The target was a DUF559 domain-containing protein from Hymenobacter.

Target sequence: MFTANKNQYSKLDLKGRARRMRHEPTAAEDKLWQQLRGGQLGVKFRRQHSIDRYIVDFVCLSHKLIVELDGAGHAEPDQADYDRGRSALLEELGYCILRFSNEQALNQMDAVLAAIKTNL

Starting nanobody (VHH), numbered sequentially rather than by an antibody scheme: QLQLVESGGGLVQPGGSLRLSCAASGFTFSRSTMAWVRQPHGKGLEYIATISHRGKFSWYSDSVKGRFTISRDNAKNTLYLQMNSLKPEDTAMYYCAKTTYALPPSGGADYKGQGTQVTVSS

Backbone model:
Amino acid sequence: MFTANKNQYSKLDLKGRARRMRHEPTAAEDKLWQQLRGGQLGVKFRRQHSIDRYIVDFVCLSHKLIVELDGAGHAEPDQADYDRGRSALLEELGYCILRFSNEQALNQMDAVLAAIKTNL
Amino acid sequence: QLQLVESGGGLVQPGGSLRLSCAASGFTFSRSTMAWVRQPHGKGLEYIATISHRGKFSWYSDSVKGRFTISRDNAKNTLYLQMNSLKPEDTAMYYCAKTTYALPPSGGADYKGQGTQVTVSS
């Protein structure tokens, strides 16, 4: 018996996780991590951490702060609805979510770090 | 059901003051970054102020810095904007907004209310 699409389960059942697992770290994500790692802001951040059914880019568990880098794809309606539901769930679990663009991380890192620090 | 309900707008003379309020419900207000955005007639949305979830950090656009003050009361799920030294160019529809961006991008809020009109005119 032949299934029509062997990979469909990974795409449909793990849409958020599959997108996150296929997502290669960008230069912006690596640049931000180099500033967050090692307790450099006085708290521990983790990268690509699971919270409930979602994987987040960076999180400080002790302060319940999630930091994410947002790509240019936010204009698509299905992605926007998915992101709103994800944010609502994470906020119900007590997390604050801060998003920045890749360009902000690459070109305005001092401002990004200042905003993160004030939300700790 | 997420709701943001703005109030406090009206007609005021140049140099006057208004205080806007926003009643929030249907989400975890105390964990959310909040903002005021405005839309002058026939123009796009402009972020004018943001405030962190604990109220310890605020950002203001250059157009309102020094004249407007954003604040919040997490016990009452309410966001405020104190507007002083109002100018005719402050005339706009003002919206309370829930956002995840501490440094506002051009063009976007996750959610905004229906707005309250502020008109600054002789």
């Amino acid at each position: 018996m032949f299934t029509a699409n062997k990979n469909q389960y990974s795409k449909l059942d793990l849409k958020g996780r599959a997108r996150r697992m296929r997502h290669e770290p960008t230069a912006a994500e690596d640049k931000l991590w180099q500033q967050l790692r090692g307790g450099q802001l006085g708290v521990k951040f983790r990268r690509q951490h699971s919270i409930d059914r979602y994987i987040v880019d960076f999180v400080c568990l002790s302060h319940k702060l999630i930091v994410e880098l947002d790509g240019a794809g936010h204009a698509e309606p299905d992605q926007a609805d998915y992101d709103r539901g994800r944010s609502a769930l994470l906020e119900e679990l007590g997390y604050c979510i801060l998003r920045f663009s890749n360009e902000q991380a690459l070109n305005q890192m001092d401002a990004v770090l200042a905003a993160i620090k004030t939300n700790l | 059901q997420l709701q943001l309900v703005e109030s406090g707008g009206g007609l005021v003379q140049p140099g006057g003051s208004l205080r806007l309020s926003c009643a929030a419900s249907g989400f975890t207000f105390s964990r959310s970054t909040m903002a005021w955005v405005r839309q002058p007639h026939g123009k796009g949305l402009e972020y004018i102020a943001t405030i962190s979830h604990r109220g310890k950090f605020s950002w203001y656009s250059d157009s309102v810095k020094g004249r407007f003050t954003i604040s919040r009361d997490n016990a009452k799920n309410t966001l405020y904007l104190q507007m002083n030294s109002l100018k005719p160019e402050d005339t706009a529809m003002y919206y309370c907004a829930k956002t995840t961006y501490a440094l506002p991008p051009s063009g976007g809020a996750d959610y905004k209310g229906q707005g309250t009109q502020v008109t600054v005119s002789s």

All structures and binding effects here were computed, not measured, and the predictions may be mistaken.

## Mutant 1: T33Y

T33Y put a large aromatic ring in place of the binder's Thr33, which only grazed target Leu98. The swap was predicted to diminish binding. The mutant could not be placed reliably on the target, so its contacts were unknown, but tyrosine may have needed more room than this spot offered.

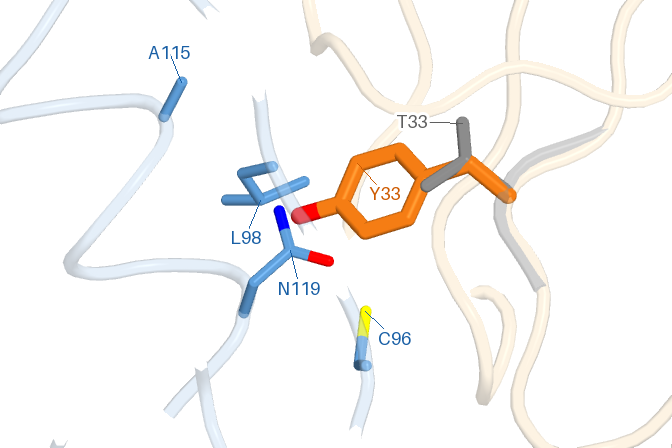
T33Y laid onto the earlier design's pose near target Cys96, Leu98, Ala115 and Asn119, with the old side chain gray, the new one orange and target residues blue. In every panel, a dashed line is a polar contact in that particular model; only those that persist from model to model count as bonds in the text.

## Mutant 2: K98Y

Binder Lys98 formed a salt bridge with target Glu91, and K98Y exchanged it for a neutral ring. Predicted binding was reduced, and no dependable model of the complex emerged. Losing the charge pair was a likely cause, though the added bulk could also have mattered.

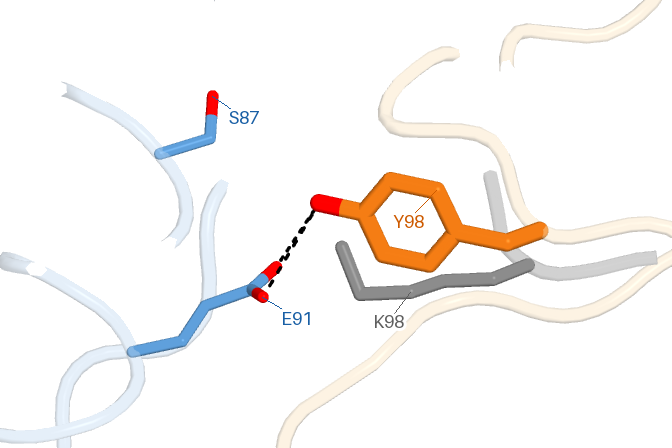
K98Y beside target Ser87 and Glu91.

## Mutant 3: L103G

L103G removed the side chain of binder Leu103, which rested against target Phe100 and Ala111. Predicted binding was essentially unchanged. Glycine made no lasting contact, but the nanobody shifted: its Arg54 met target Asn119, and its Ala102 gained contact with target Leu98 and a backbone hydrogen bond to target Arg99. These additions may have offset the lost leucine.

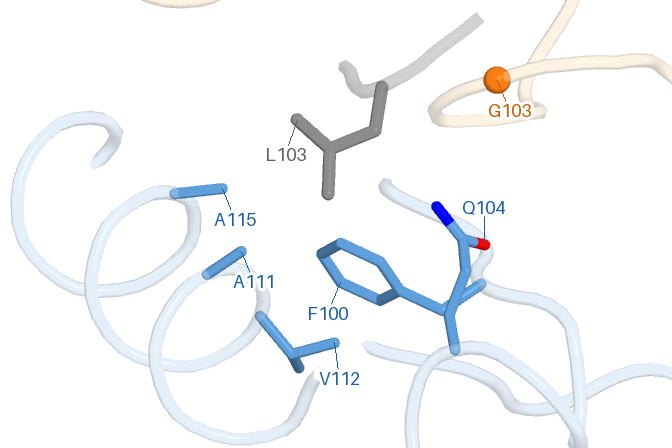
L103G with target Phe100, Gln104, Ala111, Val112 and Ala115.

## Mutant 4: T100E and Y101Q

This mutant paired T100E with Y101Q. Binder Thr100 lay against target Ile97 and Arg99, hydrogen bonding to the latter through both backbone and side chain. Binder Tyr101 touched target Arg99 and hydrogen bonded to target Asp70.

Together the swaps left predicted binding about the same. The new Glu100 kept the backbone bond and added a salt bridge to target Arg99 and a hydrogen bond to target Ser87, but sat near the negative target Glu91. The new Gln101 lost the tyrosine's hydrogen bond and most of its packing. Gains and losses may have cancelled.

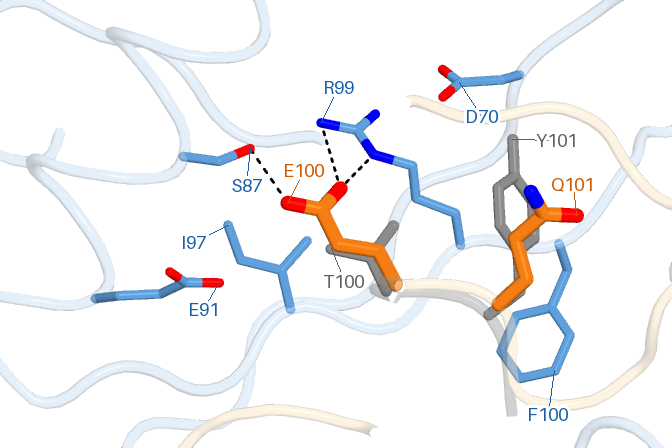
T100E and Y101Q among target Asp70, Ser87, Glu91, Ile97 and Arg99.

## Mutant 5: S32K

S32K placed a long, positive side chain at binder Ser32, which made only faint contact with target Glu91. The result was a predicted loss of binding, with no trustworthy arrangement of the two proteins. A nearby opposite charge does not guarantee a salt bridge, and lysine was perhaps too long to fit.

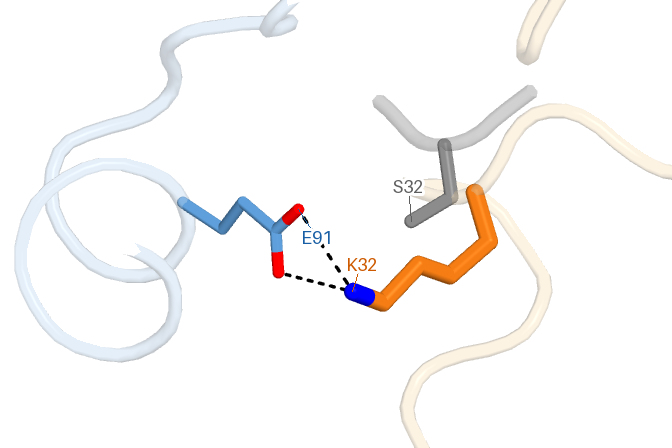
S32K next to target Glu91.

## Mutant 6: F57D

The ring of binder Phe57 leaned on target Thr118, and F57D replaced it with a small acid. Predicted binding held steady. Aspartate still reached that threonine, while binder Leu103 gained contact with target Gln104, suggesting that the ring was dispensable.

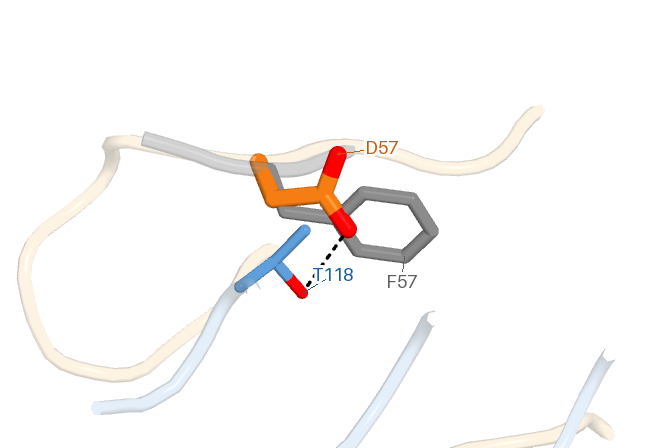
F57D alongside target Thr118.

## Mutant 7: K56G

K56G stripped the side chain from binder Lys56, which just brushed target Thr118. No real change in binding was predicted. Glycine kept the same marginal contact, so the lysine had probably contributed little.

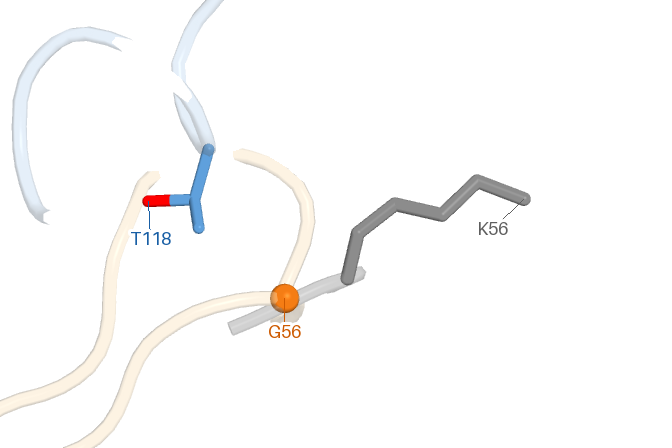
K56G near target Thr118.

## Mutant 8: T100K

T100K introduced lysine at binder Thr100, which sat along the target strand carrying Ile97 and Arg99. This swap was predicted to diminish binding, and the mutant's position on the target was uncertain. Since glutamate had been tolerated here alongside Y101Q, repulsion from target Arg99 was a plausible explanation.

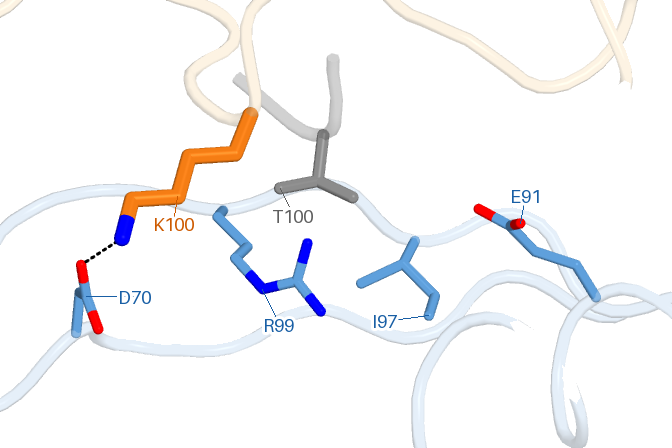
T100K with target Asp70, Glu91, Ile97 and Arg99.

## Mutant 9: A109L

A109L enlarged binder Ala109, which had no consistent contact with the target. Predicted binding was improved, and this mutant replaced the starting design as the incumbent. Leucine only skimmed target Arg84, so the contacts did not explain the gain.

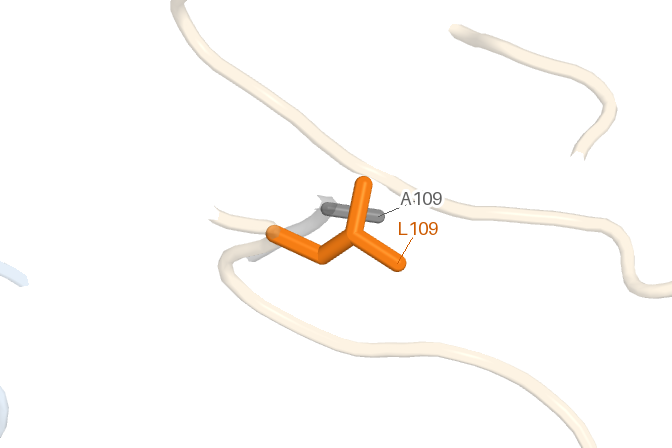
A109L, with no target residue close enough to be drawn.

## Mutant 10: T100Y

On the A109L incumbent, T100Y substituted tyrosine for binder Thr100, the neighbor of target Ile97 and backbone partner of target Arg99. A large predicted loss of binding followed, with no convincing model of the complex. The rigid ring may have crowded the target strand and prevented the backbones from pairing, which the more flexible glutamate had allowed.

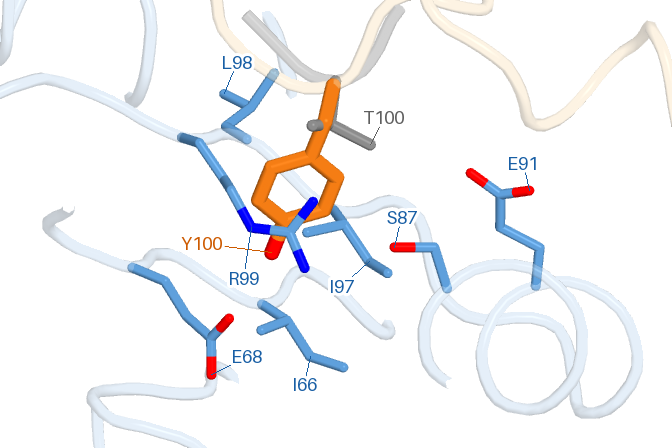
T100Y laid onto the earlier design's pose, near target Ser87, Glu91, Ile97, Leu98 and Arg99.

## Mutant 11: H53N

Binder His53 nestled against target Cys96 and Asn119, hydrogen bonding to the latter, and H53N traded its ring for a smaller amide. Predicted binding was reduced. Asparagine scarcely reached either partner, and binder Tyr111 lost contact with target Arg84. Polarity alone seemed insufficient without histidine's reach and flat surface.

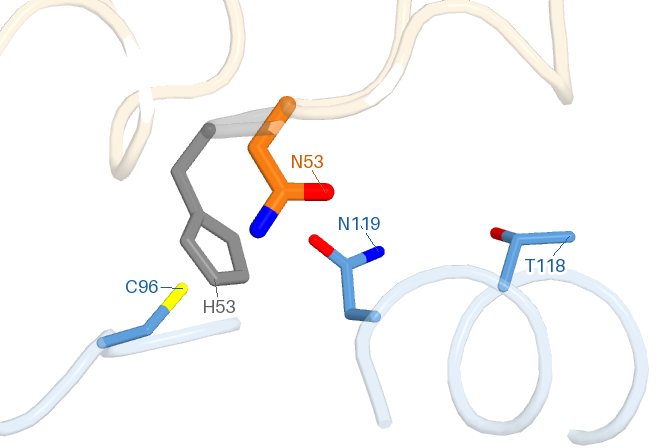
H53N facing target Cys96, Thr118 and Asn119.

## Mutant 12: L103W and Y111E

L103W and Y111E came together. In the incumbent, binder Leu103 touched target Phe100, Ala111 and Val112, with a backbone hydrogen bond to target Gln104, while binder Tyr111 lay against target Arg84.

Predicted binding was about the same. Tryptophan kept the leucine's contacts and spread onto target Gln104 and Gln108, and glutamate formed a salt bridge with target Arg84. Binder Ala102 settled against target Leu98, but binder Phe57 left target Thr118. The additions may have been offset by that loss or by the cost of taking charged groups out of water.

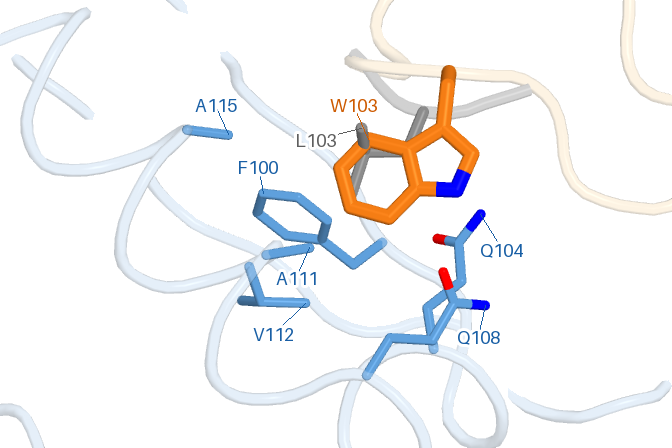
L103W among target Phe100, Gln104, Gln108, Ala111 and Val112.

## Mutant 13: A102V

A102V added two methyl groups to binder Ala102, which lay just within reach of target Leu98, Arg99, Phe100 and Ala115. The swap was predicted to boost binding greatly, and it joined A109L in the incumbent.

Valine fitted against target Leu98 and Phe100. Elsewhere, binder Ser52 gained a hydrogen bond to target Asn119, while binder Thr100 lost its packing against target Arg99. The branched side chain probably filled a hydrophobic space that alanine had left partly empty, shielding nonpolar surface from water.

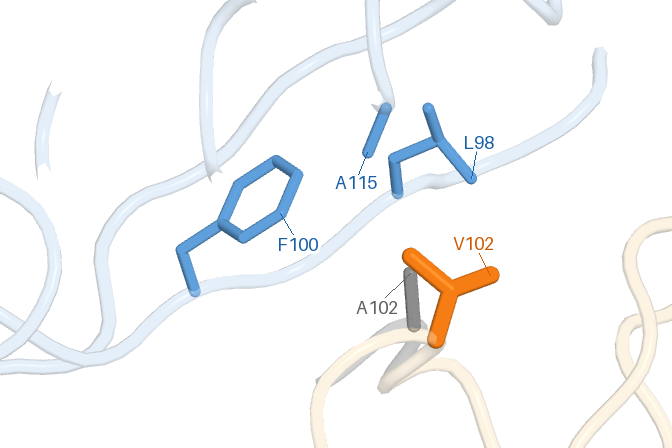
A102V with target Leu98, Phe100 and Ala115.

## Mutant 14: R31T

R31T shortened binder Arg31, which contacted target Glu91, Gly94 and Tyr95 and hydrogen bonded to the glycine's backbone. Predicted binding hardly moved. Threonine still touched target Glu91 and Gly94 and bonded to the Glu91 backbone instead, while binder Thr28 and Ser32 lost their contacts with that glutamate. This patch apparently accepted more than one polar arrangement.

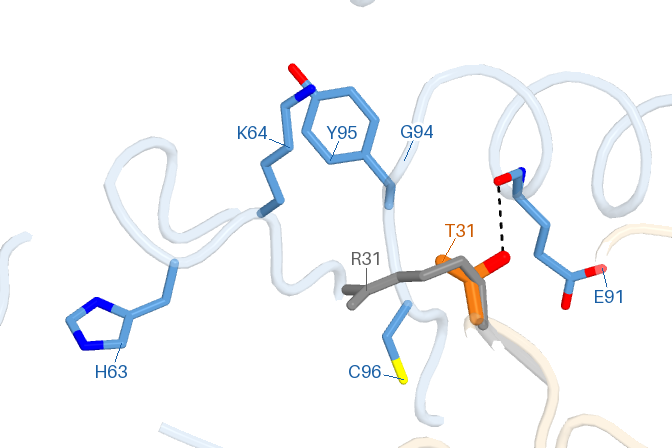
R31T near target Glu91, Gly94 and Tyr95.

## Mutant 15: P105V and D110E

P105V replaced binder Pro105, in glancing contact with target Gln104, and D110E lengthened binder Asp110, which lay against target Arg84. The pair brought a predicted gain in binding, and both swaps entered the incumbent.

Valine only brushed target Ala72, Ser101 and Gln104. Glutamate stayed against target Arg84 and hydrogen bonded to target Ser87, despite approaching the like charge of target Glu91. Binder Leu103 gained contact with target Val112, and the backbone of binder Pro104 bonded to target Gln104, while binder Arg54 lost its bond to the backbone of target Leu120. Glutamate's reach or a loop freed from proline could have helped, but neither swap was tested alone.

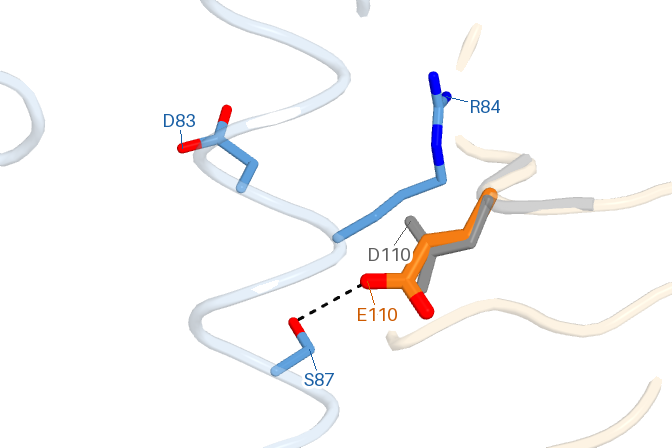
D110E beside target Asp83, Arg84 and Ser87.

## Mutant 16: K56I

K56I put a branched hydrophobic side chain at binder Lys56, which lightly touched target Thr118 and Leu120. Predicted binding was effectively unchanged, so the incumbent stayed. Isoleucine sat more closely against target Thr118, and binder Arg54 regained its bond to target Leu120. As with glycine, the side chain at this position seemed to matter little.

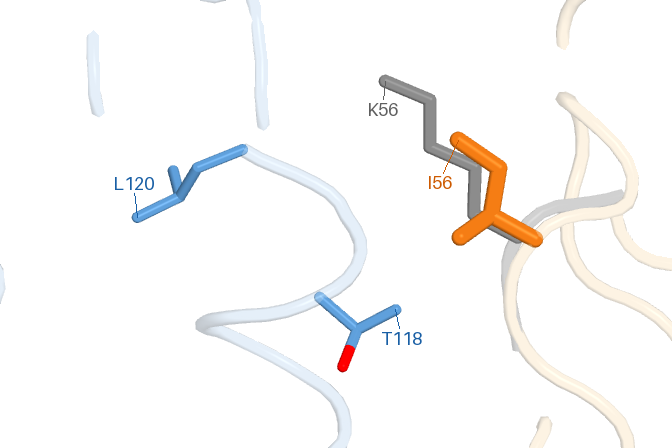
K56I with target Thr118 and Leu120.

## What the predictions favored

The best design was mutant 15, carrying A102V, P105V, A109L and D110E. Its predicted binding was greatly improved over the start, and its interface was modelled with confidence.

Final sequence: QLQLVESGGGLVQPGGSLRLSCAASGFTFSRSTMAWVRQPHGKGLEYIATISHRGKFSWYSDSVKGRFTISRDNAKNTLYLQMNSLKPEDTAMYYCAKTTYVLPVSGGLEYKGQGTQVTVSS

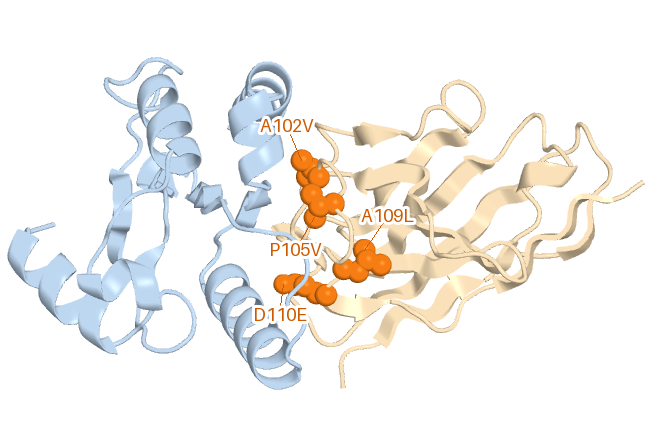
The whole final complex, with the target pale blue, the binder pale orange and side chains that differ from the start as orange spheres.

The predictions favored a binder loop lying along target Ile97 to Phe100, with binder Thr100 pairing backbones with target Arg99. The clearest preference was for a compact hydrophobic side chain, valine, at binder position 102, against target Leu98 and Phe100. Binder Tyr101 and Leu103 extended this surface, although neither proved indispensable.

Around that center, the models favored a positive binder Lys98 and a small Ser32 facing target Glu91, and the ring of binder His53 against target Cys96 and Asn119. They also favored binder Leu109, for unclear reasons, and binder Val105 and Glu110 as a pair, with the glutamate reaching target Arg84 and Ser87. Binder positions 31, 56 and 57 tolerated the swaps tried.

The binder changes to avoid, by these predictions, were tyrosine at 33, 98 and especially 100, lysine at 32 or 100, and asparagine at 53.